# Nanobody design against the archaeal protein DRN89_00065

The target is DRN89_00065, an archaeal protein of the UPF0179 family, and the sequence used may be a single domain of it. Its site is built mainly from β-strands, with neighbouring loops and a small contribution from a helix. Every structure and effect described here comes from computer prediction, not from measurement.

Target sequence: MSEKKITTFVGEAQAIEGLTFVFVGKTTECDECKLKPVCIDNLEKGRVYRVVSVKDKVHSCPIHKDHVRLVEVEIAPIDVLIDPNLAYEGAIITFTPLLCHEERCKYYRYCHPPGLNPGEKCRIIKVKKKVQCPIDGVLMKATVIPQL

Starting nanobody: QVQLQESGGGLVQAGGSLTLSCAVSGLTSYIDDYGWFRQAPGKEREFVAAIRVGGGDTYYTDSVKGRFTISRDNAKNTVFLQMNSLKPEDTAVYYCAAEIAAFGPPPDEADDFSYWGQGTQVTVSS

In silico complex, binder last:
Amino acid sequence: MSEKKITTFVGEAQAIEGLTFVFVGKTTECDECKLKPVCIDNLEKGRVYRVVSVKDKVHSCPIHKDHVRLVEVEIAPIDVLIDPNLAYEGAIITFTPLLCHEERCKYYRYCHPPGLNPGEKCRIIKVKKKVQCPIDGVLMKATVIPQL
Amino acid sequence: QVQLQESGGGLVQAGGSLTLSCAVSGLTSYIDDYGWFRQAPGKEREFVAAIRVGGGDTYYTDSVKGRFTISRDNAKNTVFLQMNSLKPEDTAVYYCAAEIAAFGPPPDEADDFSYWGQGTQVTVSS
Repeated sequence: MSEKKITTFVGEAQAIEGLTFVFVGKTTECDECKLKPVCIDNLEKGRVYRVVSVKDKVHSCPIHKDHVRLVEVEIAPIDVLIDPNLAYEGAIITFTPLLCHEERCKYYRYCHPPGLNPGEKCRIIKVKKKVQCPIDGVLMKATVIPQL
Repeated sequence: QVQLQESGGGLVQAGGSLTLSCAVSGLTSYIDDYGWFRQAPGKEREFVAAIRVGGGDTYYTDSVKGRFTISRDNAKNTVFLQMNSLKPEDTAVYYCAAEIAAFGPPPDEADDFSYWGQGTQVTVSS
């Protein structure tokens, strides 16, 4: 299953097929930029994107000192911990992690992943392995794609 | 399904060199983490090297740093392990592994990889 491709501009350092990034949004200089609809408005702040193709077209940008390059991106896969009873490849689930505050846990980022908020839907593309959470018992590490 | 096939193993004298290849085929969307692991008789499978496409990051276990190089040919969908200055301790079955590259650190443990080749024997004689 392929994800929807989005055309956008990125800095030259990010214009690499396979590279992933978190979209952090705009600066005030972007408000007057003629590229805003293709560079900023087509992406969602806080989402993780993956570069899938790099194009030849470039444009000047006050934020990127040299220029920005036209690319295609898609929403990137992310690893999360989910209820093992929901862990079926291809399934669409609602992401409902236990929001514990133990930041020293080695699994913290899989319960608080970038790019996916609690209550959002995601598609499971790979079930990986069970992990033992000291608070919530056995959880399943899985790779998901947010469903917008 | 993703399929991995290793080649290039064999018998080599200590101090010699060998190049392992891993042909990757099948459905490969998002499969951008590749690794080499090895298993000597009576031992657990251990990490050797990994590469994440997109950014070109490579990682090695300490015992092979400076001697082994992992690389990938994007056009042929083939992963390589160049092994130089081989030692008898490098004798093992070498496995190619692959995984979906999710945002975050690349994997370096066998349990983090879902797709495996059948392995190729490397024997280093003194």

Numbering is sequential along each chain and follows no antibody scheme. At the start, the nanobody's CDR1 loop meets target Arg50 and Glu74. Its CDR3 loop lays Phe103 against target Thr20, Val22, Val48 and Pro114, and pairs acidic side chains with target Lys128 and Lys129. Each mutant carries one swap in the nanobody and is compared with the current lead, the best design so far.

1. Ser114→Lys changes a CDR3 residue that just grazes target Lys126. The result is a large predicted loss. The model cannot place the mutant with confidence, so there are no new contacts to inspect. A long, positive side chain is plausibly unwelcome beside target Lys126 and Lys128.

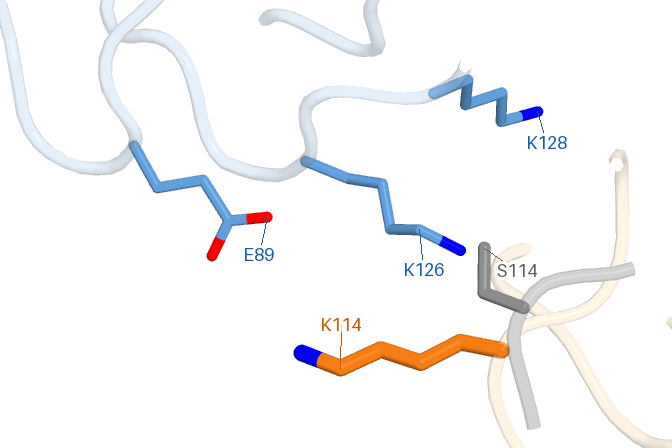
Ser114→Lys is shown with target Glu89, Lys126 and Lys128, the old side chain in gray, the new in orange and target residues in blue. These views use one predicted model apiece and draw its polar contacts as dashes; the text goes by what most predictions agree on, which may be fewer bonds.

2. Gly54→Tyr alters CDR2 where it skims the target from Ile16 to Leu19. This mutant comes out far behind in the prediction, with no reliable binding geometry. An aromatic ring may not fit so close to the target, or the loop may need a backbone shape that glycine allows.

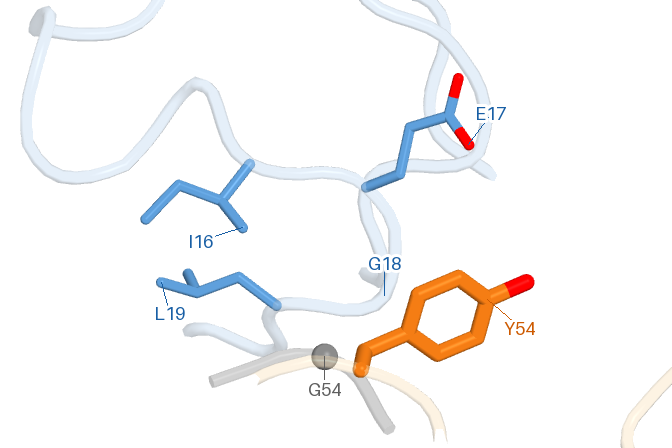
Gly54→Tyr is shown with target Ile16, Glu17, Gly18 and Leu19.

3. Ala101→Ser adds a hydroxyl to a CDR3 residue in slight contact with target Pro77. The prediction is essentially unchanged, and alanine stays. Serine makes the same faint contact, its hydroxyl apparently finding no partner in this arrangement.

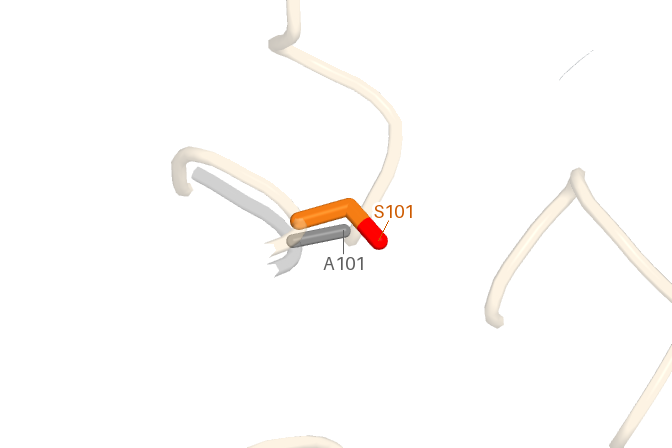
Ala101→Ser is shown with no target residue near enough to draw.

4. Glu109→Asp shortens a CDR3 side chain that brushes target Lys129. Mutant and current lead come out level, so the swap is not kept. Aspartate preserves both the charge and the marginal contact, and new packing of nanobody Tyr30 on target Ile125 brings no evident benefit.

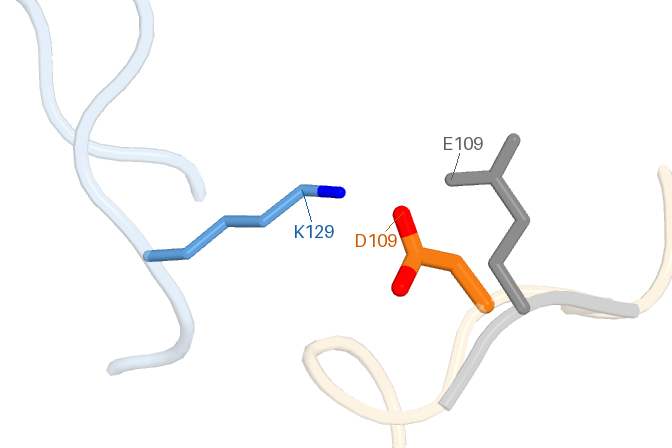
Glu109→Asp is shown with target Lys129.

5. Asp32→Asn removes the charge from a CDR1 residue that forms a salt bridge with target Arg50. This is a predicted gain, and the mutant becomes the current lead. Asn32 still holds Arg50, now by a hydrogen bond, and the backbone of nanobody Tyr30 bonds to it too. CDR3 shifts as well, giving up some packing and bringing its Glu99 near target Asp79. A neutral amide may be cheaper to shield from water than a carboxylate, though the wider rearrangement leaves the cause uncertain.

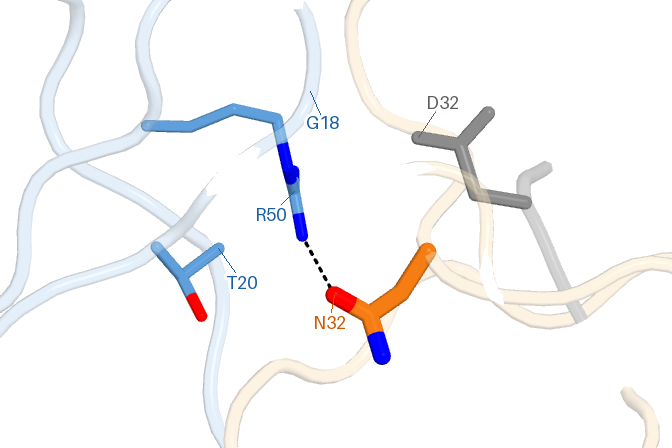
Asp32→Asn is shown with target Gly18, Thr20 and Arg50.

6. Ala101→Val enlarges a CDR3 residue that, in the current lead, rests against target Ile78 and Asp79. A large predicted loss follows, and no dependable complex emerges. The space probably cannot take a branched side chain, and an extra methyl group offers nothing to the charged aspartate.

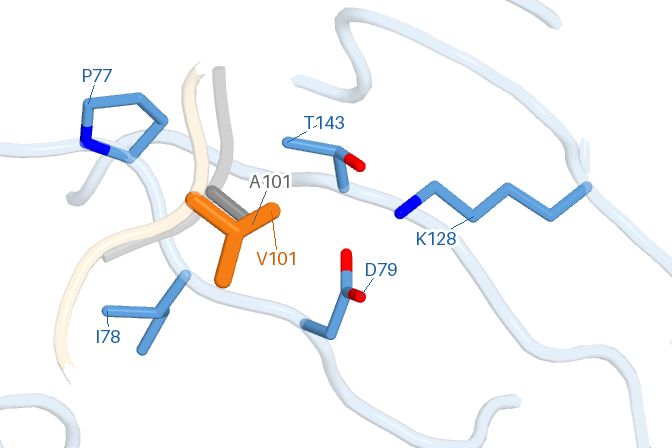
Ala101→Val is shown with target Pro77, Ile78, Asp79, Lys128 and Thr143.

7. Ser29→Asn changes a CDR1 residue lying loosely against target Arg50, Val52 and Glu74. The prediction hardly moves, and serine remains. Asparagine grazes the same residues, suggesting that little depends on this side chain.

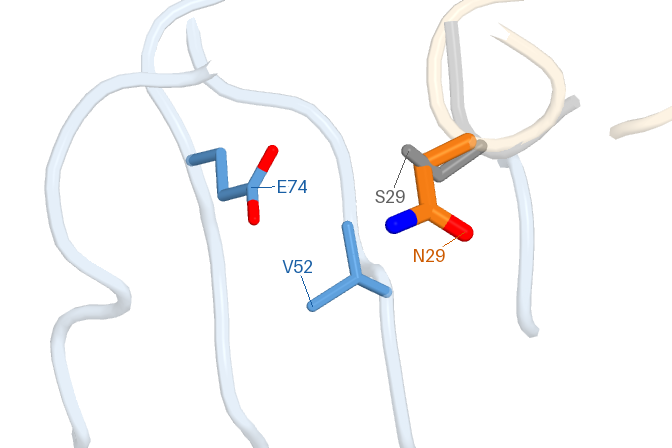
Ser29→Asn is shown with target Val52 and Glu74.

8. Ser29→Lys puts a positive charge at the same lightly engaged position. The predicted effect is neutral, so the current lead stands. The lysine approaches the like charge of target Lys5 and makes no salt bridge with Glu74, while nanobody Ser114 picks up a hydrogen bond to target Lys128. These changes may be minor or may cancel.

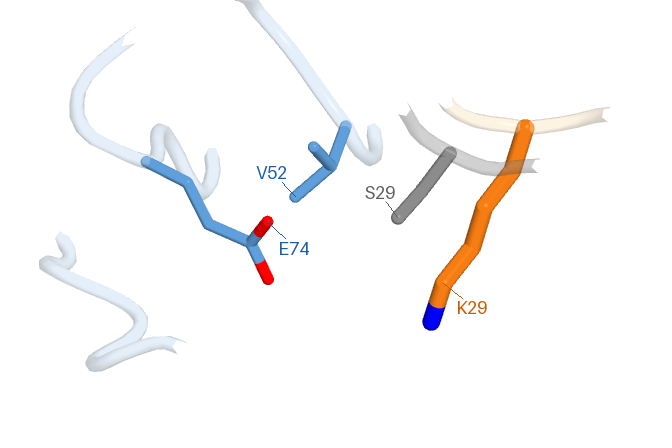
Ser29→Lys is shown with target Val52 and Glu74.

9. Ala101→Ser is now made in the Asn32 background, where the alanine lies against target Ile78 and Asp79. The mutant comes out ahead in the prediction and becomes the current lead. Serine keeps the packing on Ile78 and adds a hydrogen bond to Asp79. Nanobody Glu109 and Asp112 also gain salt bridges to target Lys141 and Lys128 respectively, although Asp112 nears the like charge of Asp79. The same swap was neutral in mutant 3, so the hydroxyl seems useful only once the loop sits within reach of an acceptor.

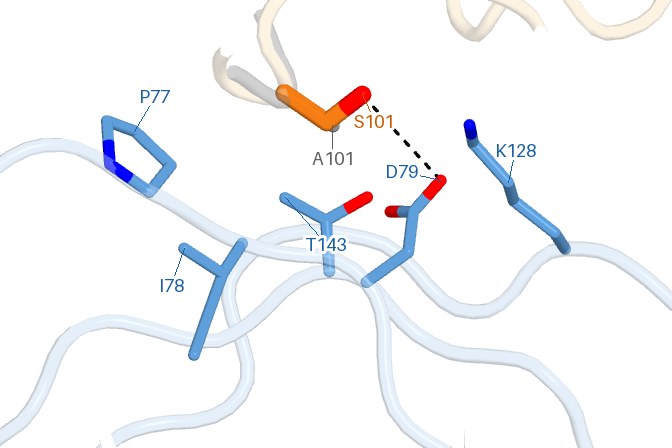
Ala101→Ser is shown with target Pro77, Ile78, Asp79, Lys128 and Thr143.

10. Ile31→Pro replaces a CDR1 residue that has only glancing contact with target Arg50. It brings a predicted gain and is carried forward with Asn32 and Ser101. Proline itself merely brushes target Met1, but its neighbours engage: Ser29 bonds to target Glu74 and packs on Pro77, and Tyr30 bonds to target Glu17. In CDR3, Glu109 loses its salt bridge and Asp112 no longer crowds target Asp79. Because proline restricts the backbone, the benefit may come from holding CDR1 in a suitable shape.

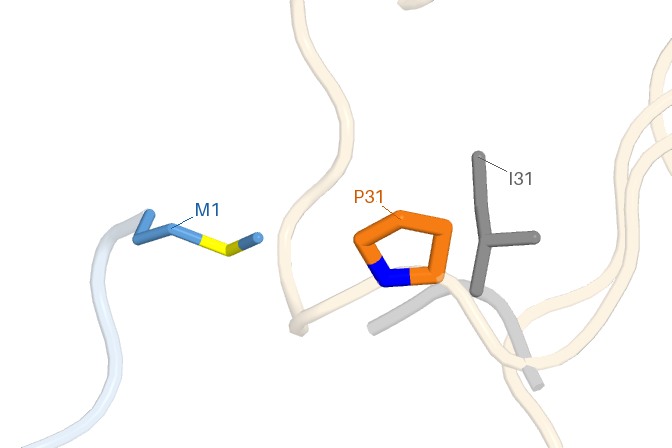
Ile31→Pro is shown with target Met1.

11. Pro105→Ile changes a CDR3 residue at the fringe of target Arg109. The mutant falls far behind in the prediction. Isoleucine only grazes target Tyr110, while nanobody Phe103 loses its packing on target Val22 and nanobody Ser29 its bond to target Glu74. The proline probably shapes the loop that presents Phe103, a role its own contacts would not reveal.

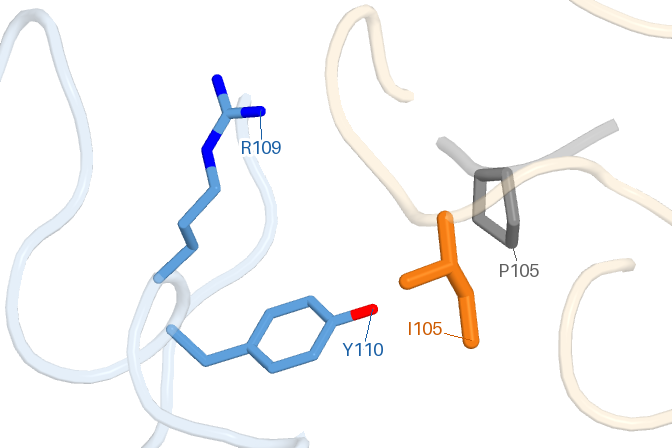
Pro105→Ile is shown with target Arg109 and Tyr110.

12. Asp111→Trp puts a large aromatic group in place of a CDR3 residue salt-bridged to target Lys129. The outcome is a predicted loss. Tryptophan packs against target Tyr107, Lys129, Val131 and Lys141, but this broader contact apparently does not repay the lost charge pairing on a lysine-rich surface.

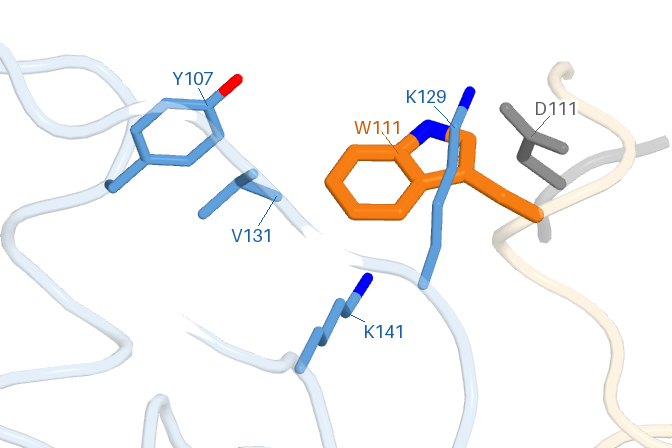
Asp111→Trp is shown with target Tyr107, Lys129, Val131 and Lys141.

13. Glu99→Pro changes a CDR3 residue that forms a salt bridge with target Lys128 while lying near the like-charged Asp79. The predicted loss is large, and the model settles on no convincing complex. Proline removes the charge, removes a backbone hydrogen-bond donor and constrains the base of the loop. Any of these could be responsible.

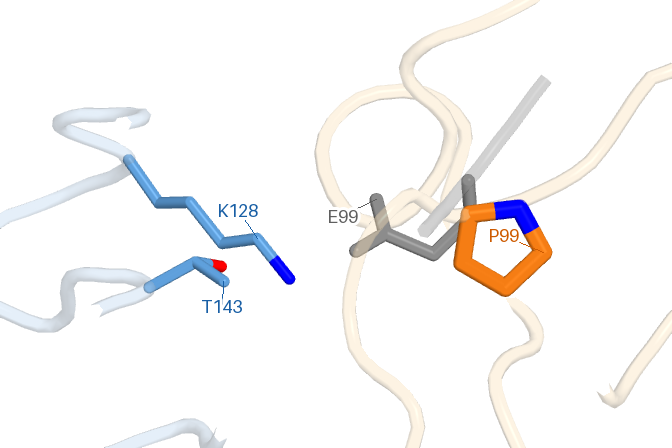
Glu99→Pro is shown with target Lys128 and Thr143.

14. Tyr30→Ile replaces a well-connected CDR1 residue. The tyrosine packs on target Met1, Gly18, Arg50 and Val52, hydrogen-bonds to Glu17, and makes backbone hydrogen bonds with Arg50 and Glu74. The prediction shows no appreciable change, and tyrosine stays. Isoleucine keeps only the packing and backbone bond with Arg50, while nanobody Ile100 gains packing on target Thr143 and Ser114 bonds to target Lys128. The ring seems to matter less than its many contacts suggest.

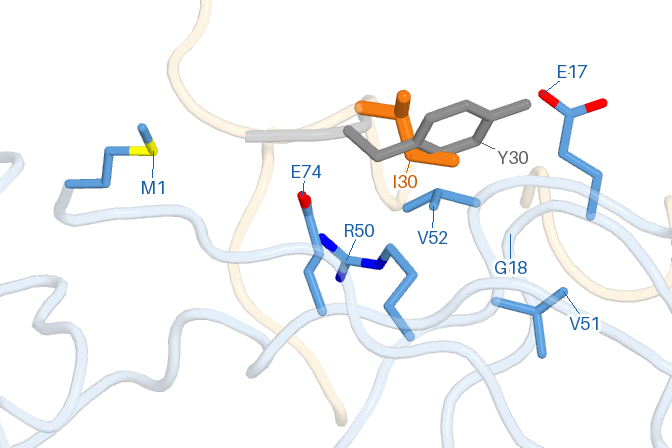
Tyr30→Ile is shown with target Met1, Glu17, Gly18, Arg50, Val51, Val52 and Glu74.

15. Tyr30→Pro exchanges the same tyrosine, with its contacts around target Arg50, for a small, rigid ring. This mutant ties with the current lead in the prediction and is set aside. Proline also retains the packing and backbone bond with Arg50, although nanobody Ser29 loses its bond to target Glu74. The Arg50 contact common to all three residues may be what this position chiefly supplies.

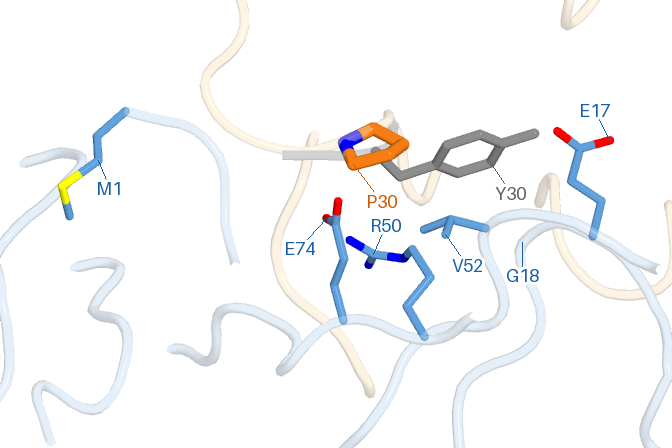
Tyr30→Pro is shown with target Met1, Glu17, Gly18, Arg50, Val52 and Glu74.

16. Gly104→Glu adds an acidic side chain where CDR3 passes lightly over target Arg109. There is no real predicted difference, and glycine is retained. The glutamate finds no lasting partner on the target. Nanobody Phe103 loses its packing on target Thr20 and Val22 at no evident cost, so the lost Val22 contact alone is unlikely to explain mutant 11.

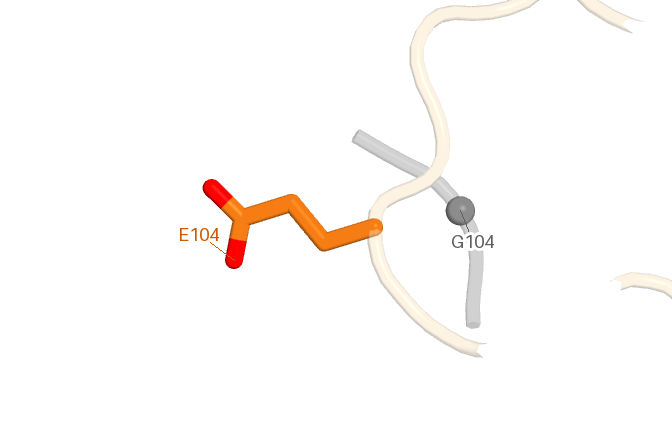
Gly104→Glu is shown with the old binder laid onto the new pose and no target residue near enough to draw.

17. Ser29→Lys is made in the Pro31 background, where the serine hydrogen-bonds to target Arg50 and Glu74 and packs on Pro77. The two designs come out even in the prediction, and the current lead holds. Lysine gives up both bonds and lies against target Pro77 and Ile145, so either the bonds are worth little or new packing offsets them.

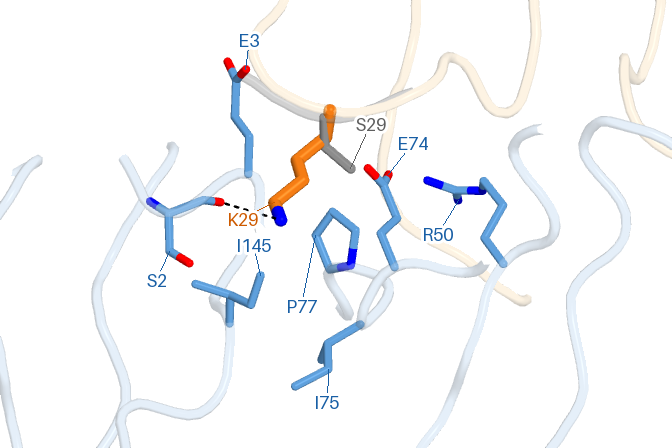
Ser29→Lys is shown with target Ser2, Glu3, Arg50, Glu74, Ile75, Pro77 and Ile145.

18. Ser29→Asn puts an amide in place of the same hydroxyl bonded to target Arg50 and Glu74. The predicted result is about the same, and the swap is dropped. Asparagine keeps only the packing on target Pro77. Together with mutant 17, this suggests that the gain from Pro31 does not rest on the hydrogen bonds of Ser29.

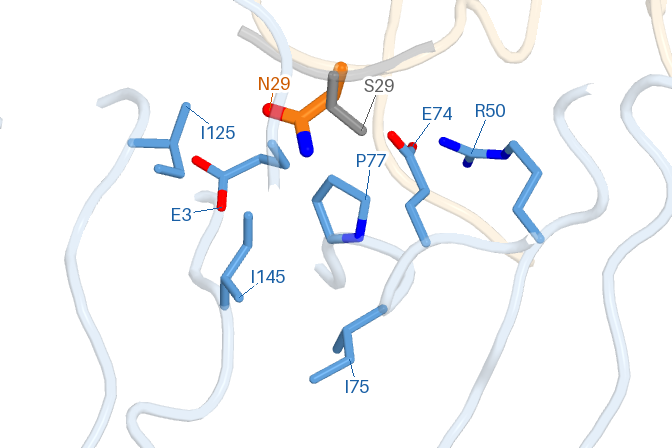
Ser29→Asn is shown with target Glu3, Arg50, Glu74, Ile75, Pro77, Ile125 and Ile145.

The best design overall is mutant 10, which combines Ile31→Pro, Asp32→Asn and Ala101→Ser. It comes out far ahead of the starting nanobody in the prediction, and its interface is modelled with confidence.

Final nanobody: QVQLQESGGGLVQAGGSLTLSCAVSGLTSYPNDYGWFRQAPGKEREFVAAIRVGGGDTYYTDSVKGRFTISRDNAKNTVFLQMNSLKPEDTAVYYCAAEISAFGPPPDEADDFSYWGQGTQVTVSS

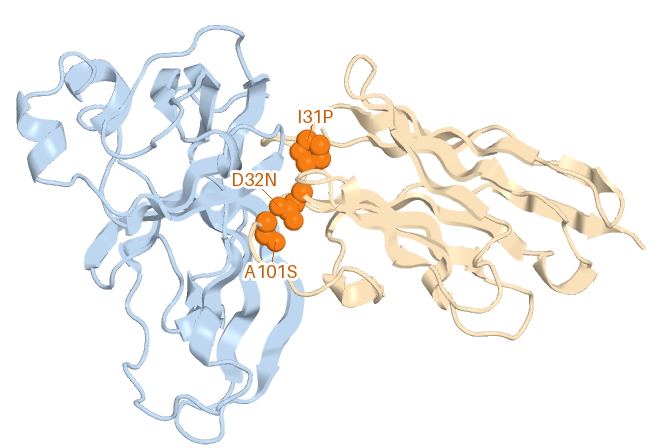
The final complex is shown with the target in pale blue, the nanobody in pale orange and the side chains that differ from the start as orange spheres.

For this target, the predictions favor a binder that surrounds Arg50 with neutral hydrogen-bonding groups, supplied here by the Asn32 side chain and the backbones of residues 30 and 100. Along target Pro77 to Asp79, they favor a close fit, with a backbone bond from nanobody Ala102 and a small hydroxyl at position 101. Nanobody Phe103 covers the largely nonpolar patch at target Thr20, Val22, Val48 and Pro114, although no swap tests it directly. Target Lys128 and Lys129 appear best met by acidic residues at nanobody positions 99 and 111.

Within the nanobody, proline is favored at 31 and 105, probably for loop shape, while positions 29, 30, 104 and 109 tolerate the swaps tried. The predictions argue against a bulky ring at 54, proline at 99, a branched side chain at 101, tryptophan in place of the acid at 111, and a positive charge at 114 beside the target's lysines.